Designing a minibinder against an ECF-type sigma factor

Our starting design is a 67-residue minibinder with three helices, modelled against an RNA polymerase ECF-type sigma factor from Prolixibacteraceae.

The target sequence, which may be one domain of the protein: MHITNNEPDKNLWEDVRKGSDAAFEKLYLQYVRLLYRYGLKFTSQGQLIEDCIQELFSGIIKYHKTLSHTDNIKYYLLRSFKNKLIRILKKEQKYSVDEDNNYYFEVQFSIEHEIMQTEEERNRKKLLANAVKKLSSRQKEAIYLRYTNQLEYEEISSIMGMEVESCRNIIYKAIKTLRERIKETT

The starting binder: MDLEFGLAIVALVIGDPEESLKYVKLLESMAESSGDDSEEHRELLARIRAEKRKVEEEVRRQRRRSR

The two are predicted to dock like this:
Amino acid sequence: MHITNNEPDKNLWEDVRKGSDAAFEKLYLQYVRLLYRYGLKFTSQGQLIEDCIQELFSGIIKYHKTLSHTDNIKYYLLRSFKNKLIRILKKEQKYSVDEDNNYYFEVQFSIEHEIMQTEEERNRKKLLANAVKKLSSRQKEAIYLRYTNQLEYEEISSIMGMEVESCRNIIYKAIKTLRERIKETT
Amino acid sequence: MDLEFGLAIVALVIGDPEESLKYVKLLESMAESSGDDSEEHRELLARIRAEKRKVEEEVRRQRRRSR
Repeated sequence: MHITNNEPDKNLWEDVRKGSDAAFEKLYLQYVRLLYRYGLKFTSQGQLIEDCIQELFSGIIKYHKTLSHTDNIKYYLLRSFKNKLIRILKKEQKYSVDEDNNYYFEVQFSIEHEIMQTEEERNRKKLLANAVKKLSSRQKEAIYLRYTNQLEYEEISSIMGMEVESCRNIIYKAIKTLRERIKETT
Repeated sequence: MDLEFGLAIVALVIGDPEESLKYVKLLESMAESSGDDSEEHRELLARIRAEKRKVEEEVRRQRRRSR
């Protein structure tokens, strides 16, 4: 067991594949909050998110002997989690789609209830919120996966079910849109 | 409120360090006023403050070079 390296993906995953209860507990504790935050972008129903996480990890325990190798546990879990969550949302008939029939990826930016902010800060908050509203769900998810989870374009495109070059283009267009909207305040 | 996404946006807007500073200060203020004391929120606030320090250095460097 490698406990001197806080996040050795290969060692932790291999111990889980071998059936180590300690490795499994570490895996769960390390990733449960990241998965929950990602789930909140698809639904506000925390119980469905929790059920999805429980189902995912129960499957890992049950089928540990047949788990594939992975060099990126985060990517593996995010992909598996999203697939399960979308399936659960369809079964419960509790899903939303955008104009392109993509599952809605909700990022909220409240512009109210701010204490002791200057007029300039309030206006800047509005511009940021409006810029985010111009992004499609695919653009929001791609940026979230790229920046917040530090995934490579190949991994993001796999999670989102698109070609790698389409993924690059979506991110490029999202960045361009954000820069244009933010710069309009100067 | 998705401050994590806001931070991603600030990090991607590098063309003007002065503007980046204004936005990261806004995100810091929002994070400090949220009332969330979870470990995830503390980590997020630390990331926002690290980005603010990075941007502050870039602003100072830019101002010196503009001489």

The binder's first helix lays F5, I9 and L12 against a largely hydrophobic target surface that includes L128, V132, I143, Y144, I175 and L178. Just ahead of them, binder D2 and E4 pair with target K41 and R37. The second helix runs alongside target E121, R124 and K125, and the third reaches target R33 through E40.

Every structure and every effect on binding here is a model's prediction, presumably a reasonable guess, and none has been measured. Each variant is compared with the best design so far, which we call the template. The swaps are always in the binder.

1. D2I+V13G is predicted to bind more weakly. In the template, D2 sits in the opening loop, forming a salt bridge with target K41 and a backbone hydrogen bond with Q108, while V13 grazes target R179 and I182. Isoleucine cannot keep the charge pair, and glycine tends to loosen a helix. Either could matter, but the model cannot place this variant reliably, and we leave both swaps behind.

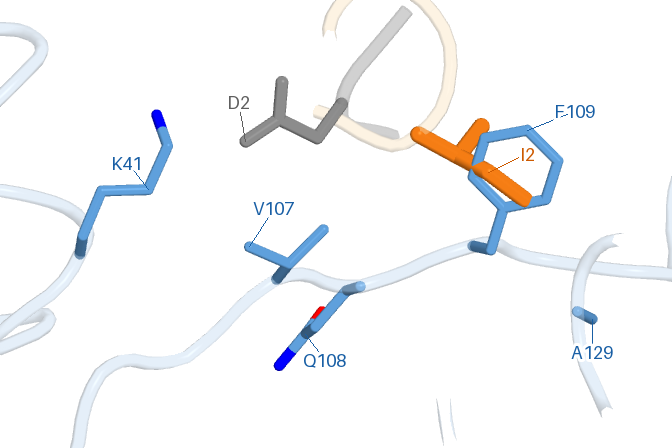
D2I, overlaid on the template's pose near target K41, V107 and Q108, with the old side chain gray, the new one orange and target residues blue. Here and below, any dashes link polar atoms that lie close in one sampled model; the text goes by what most predictions agree on, which may be fewer bonds.

2. With E19R+Y23H, predicted affinity falls sharply. Both positions are in the second helix, where E19 pairs with target R124 and Y23 rests against R124, L128 and I182. Arginine would turn an attraction into a repulsion, and histidine offers a smaller, more polar ring. No dependable binding arrangement emerges, so these explanations are inferences, and the template stays.

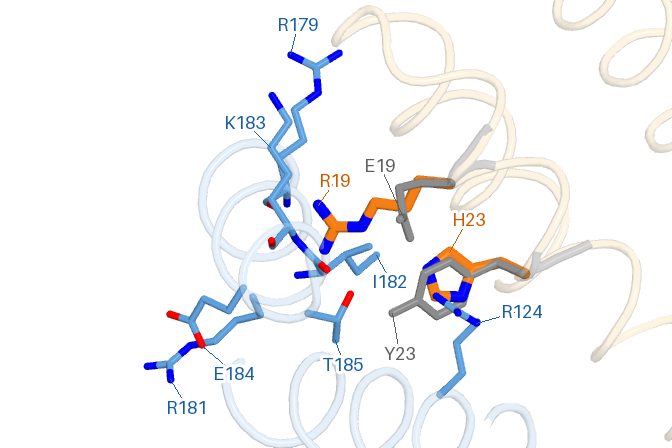
E19R+Y23H, overlaid on the template's pose near target R124 and I182.

3. L26P is expected to hurt. The leucine lies along target E121, R124 and K125, whose side chains have carbon stems that a hydrophobic residue can lean on. Proline keeps only E121, and binder L12 also loses touch with target I143. Proline lacks the amide hydrogen a helix needs, so backbone strain may add to the lost contact. We keep leucine.

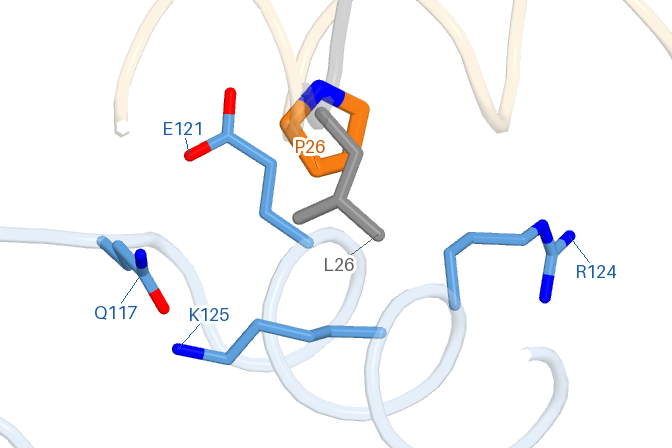
L26P beside target E121, R124 and K125.

4. E4D leaves predicted binding about the same. The shorter acid, in the first helix, keeps the salt bridge to target R37 and the contact with T148, but gives up Y144 and its hydrogen bond. Meanwhile, binder D2 gains a hydrogen bond to the backbone of target Q108. Preserving the charge may be enough here, and the template retains E4.

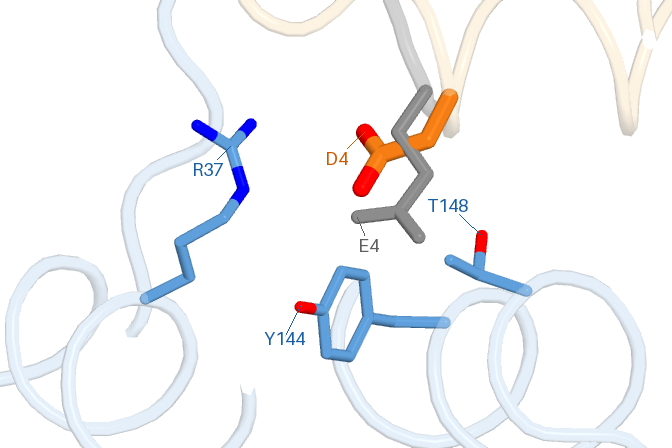
E4D with target R37, Y144 and T148.

5. L7Y+Y23R is predicted to diminish binding greatly. L7, in the first helix, lies against target Y147, where tyrosine would need more room. At position 23, arginine would replace an aromatic ring with a positive charge next to target R124 and the hydrophobic L128. The variant finds no convincing placement, so we cannot divide the blame, and neither swap is kept.

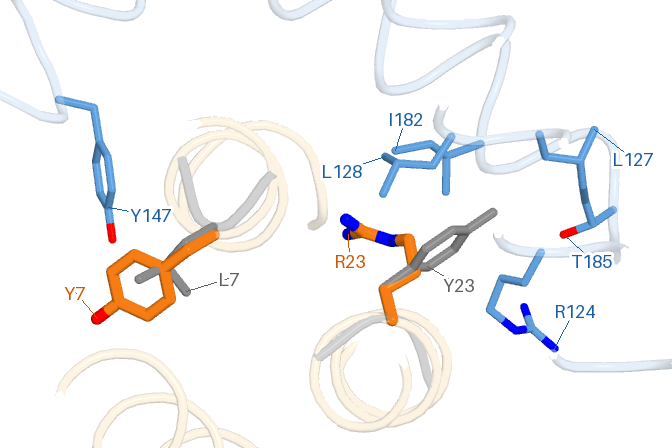
L7Y+Y23R, overlaid on the template's pose near target R124, L128 and Y147.

6. Predicted affinity falls steeply for E19D+L26Q. Aspartate retains the charge of E19 but has less reach toward target R124. Glutamine puts a polar amide where L26 covered the stems of target E121, R124 and K125. Losing that hydrophobic cover would fit the proline result, although the new arrangement is too uncertain to confirm it. The template is unchanged.

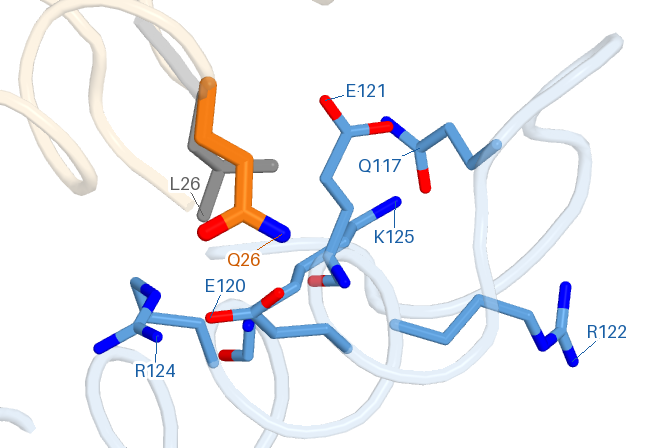
L26Q, overlaid on the template's pose near target E121, R124 and K125.

7. I9Y, on its own, is predicted to bind far more weakly. I9 projects from the first helix onto target L128 and L178, and with tyrosine there the model no longer settles on a trustworthy complex. The likely reading is that this hydrophobic spot suits a compact aliphatic side chain and cannot accommodate a large ring with a hydroxyl. Isoleucine stays.

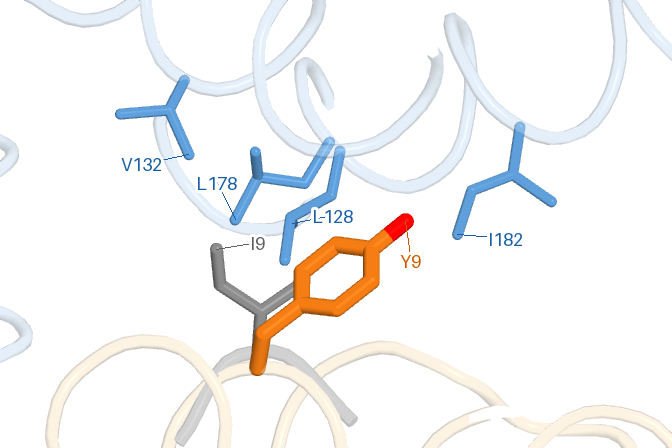
I9Y among target L128, V132, L178 and I182.

8. L44V is predicted to boost binding. L44, in the third helix, has no consistent contact with the target, and valine only brushes R37. The larger changes are nearby: binder E39 and E43 now meet target R33, and E43 forms a salt bridge with R37, though binder Y23 loses target I182. Perhaps the smaller side chain lets this helix settle with its acids closer to the arginines. This variant becomes the template.

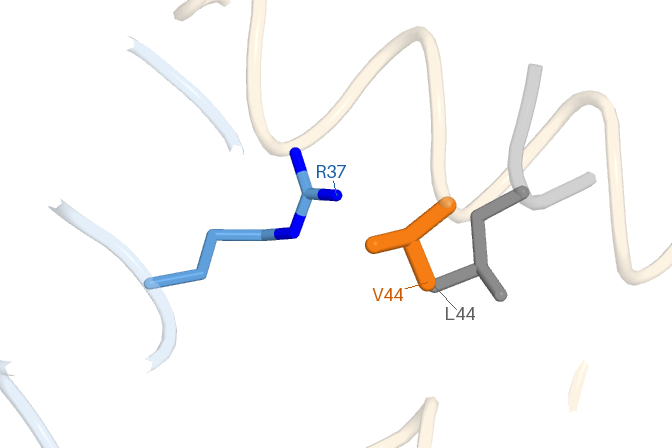
L44V near target R37.

9. M1I+E43W makes little difference to predicted affinity. At the binder's tip, M1 touches target S110 in this template, while isoleucine only skims Q108 and S110. Tryptophan gives up the salt bridges from E43 to target R33 and R37, and lies against R37 instead. An aromatic ring can interact well with arginine, which may offset the lost charge. Neither swap carries forward.

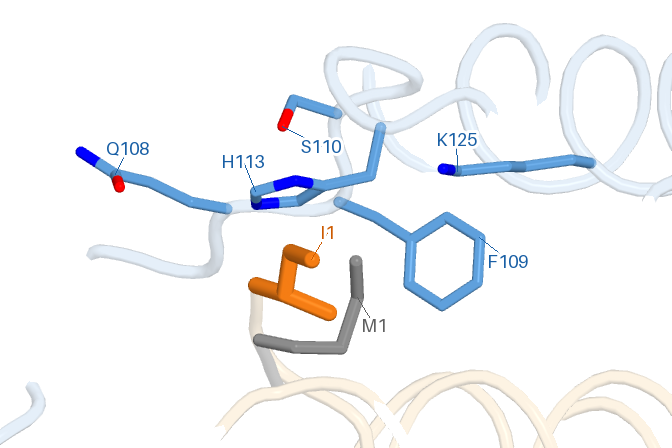
M1I near target Q108, F109 and S110.

10. A8T+R47E is expected to help. A8, in the first helix, makes only glancing contact with target I143, Y147 and T148, whereas threonine sits against Y147 and hydrogen-bonds to T148. In the third helix, R47 holds a positive charge near target R37, and glutamate removes that repulsion while making only faint contact. Binder E4, V10 and L12 also gain contacts with target Y144, L128 and I175, respectively. Both swaps make chemical sense, we cannot credit either alone, and both enter the template.

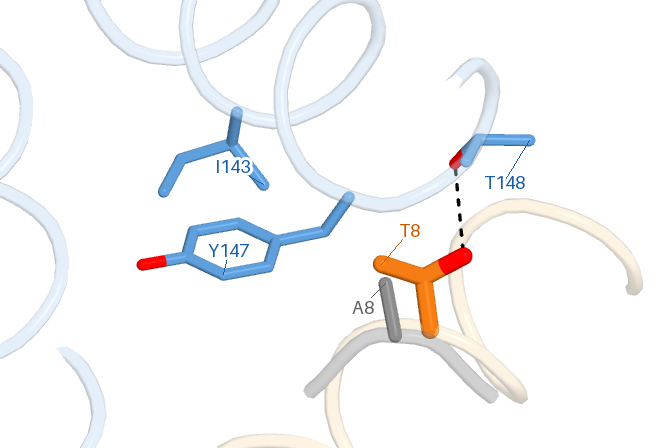
A8T with target I143, Y147 and T148.

11. For Y23D+V44E, predicted affinity falls a long way. Y23 now leans on target R124, and V44 is just within reach of R37. Acids near arginines may sound attractive, but aspartate discards the ring's broad surface, and glutamate could disturb how the third helix sits. The model gives no reliable placement, and we keep the template. Every variant replacing Y23 has fared much worse, which suggests that the ring matters, although each carried a second swap.

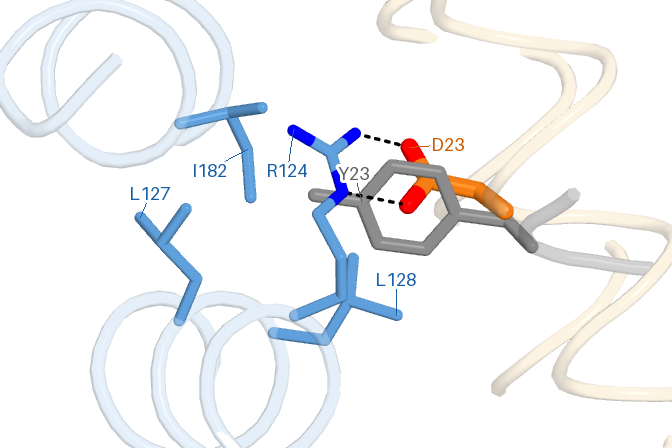
Y23D beside target R124, L128 and I182.

12. L27F is predicted to bind about as tightly as the template. This second-helix position trades target F109 for L128, and binder M1 picks up target K125. However, binder V10 loses L128, F5 loses L135, and D2 sits less closely against K41. The bigger ring seems to redistribute contact without a net benefit, so L27 remains.

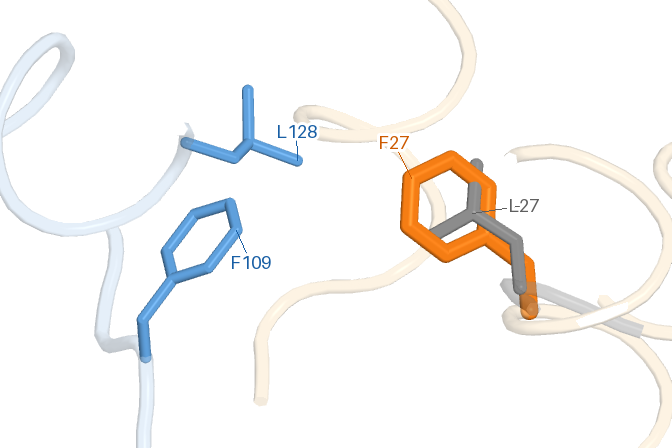
L27F with target F109 and L128.

13. G15P+L27F has no clear effect on predicted binding. Position 15 lies in the loop after the first helix, and neither glycine nor proline there holds a steady contact with the target. F27 again moves to target L128, with the same losses at binder F5 and V10, and L26 slips from target R124. Proline appears tolerated in this loop, but the pair is not adopted.

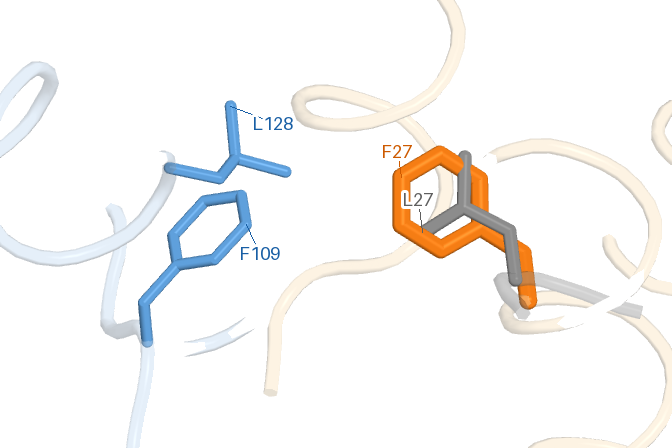
L27F, from the G15P+L27F variant, with target F109 and L128.

14. G6A+G15P is predicted to bind more tightly. In the first helix, G6 grazes target F109, while alanine grazes L128. P15 stays clear of the target, and binder L27 loses F109, so the contacts do not explain the gain. Alanine favors a helix more than glycine does, and proline restricts a loop, so the binder may hold its shape better. The previous variant hints that proline alone is insufficient, but alanine is never tried alone. Both swaps join the template.

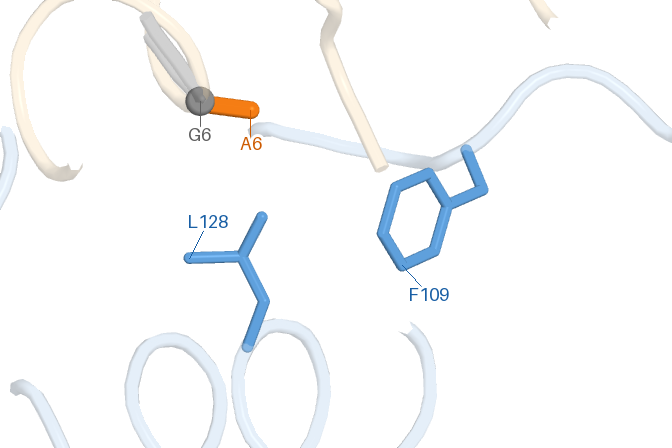
G6A near target F109 and L128.

15. D2L+M30Y is expected to hurt binding. M30, in the second helix, touches target K125. Tyrosine keeps that contact, adds F109, I111 and I115, and hydrogen-bonds to Q117. Leucine at position 2 lies along target Q108, F109 and S110, but loses V107, the K41 salt bridge and the Q108 backbone hydrogen bond. Target F109 also exchanges binder M1 for L27. Losing the interactions of D2 may outweigh the added surface, in keeping with the D2I variant, though neither isolates that position. We keep the template.

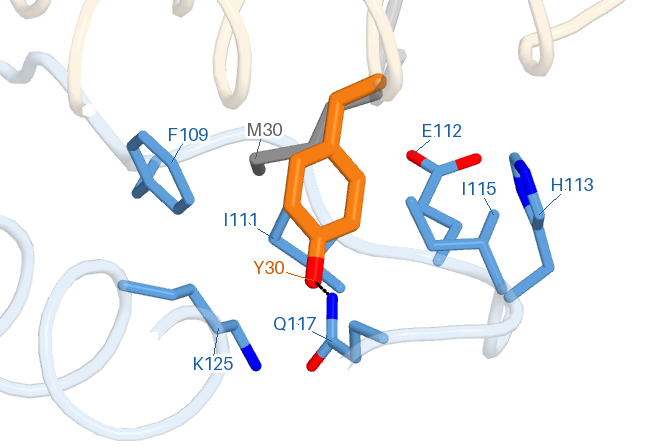
M30Y among target F109, I111, I115, Q117 and K125.

The best design overall is variant 14, carrying G6A+A8T+G15P+L44V+R47E. It is predicted to bind far more tightly than the starting design, and its interface is modelled with confidence.

Its sequence: MDLEFALTIVALVIPDPEESLKYVKLLESMAESSGDDSEEHREVLAEIRAEKRKVEEEVRRQRRRSR

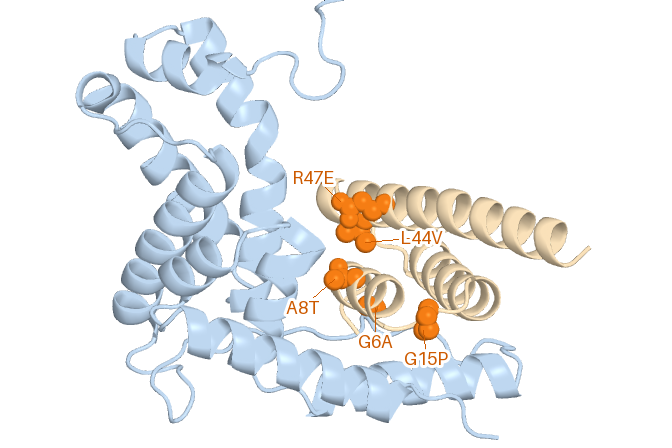
The final complex, with the target pale blue, the binder pale orange and the side chains that differ from the start as orange spheres.

So what does this target want? The predictions favor a hydrophobic first helix, with binder F5 against target V132, L135, I143 and Y144, a compact aliphatic residue at position 9 against L128 and L178, and L12 against Y147 and I175. Threonine at position 8 adds a hydrogen bond to target T148. On the second helix, they favor keeping aromatic Y23 and hydrophobic L26 along target R124, with E19 supplying the opposite charge.

Around target R33, R37 and K41, the favored design presents acids at positions 2, 4, 43 and 47, although tryptophan appears tolerated at 43. Valine at 44 is expected to help, as is alanine at 6 together with proline at 15. The predictions argue against tyrosine at 9 and proline at 26. More tentatively, since those swaps came in pairs, they also argue against removing D2, replacing Y23, making position 26 polar, or pointing positive charges at the target's arginines.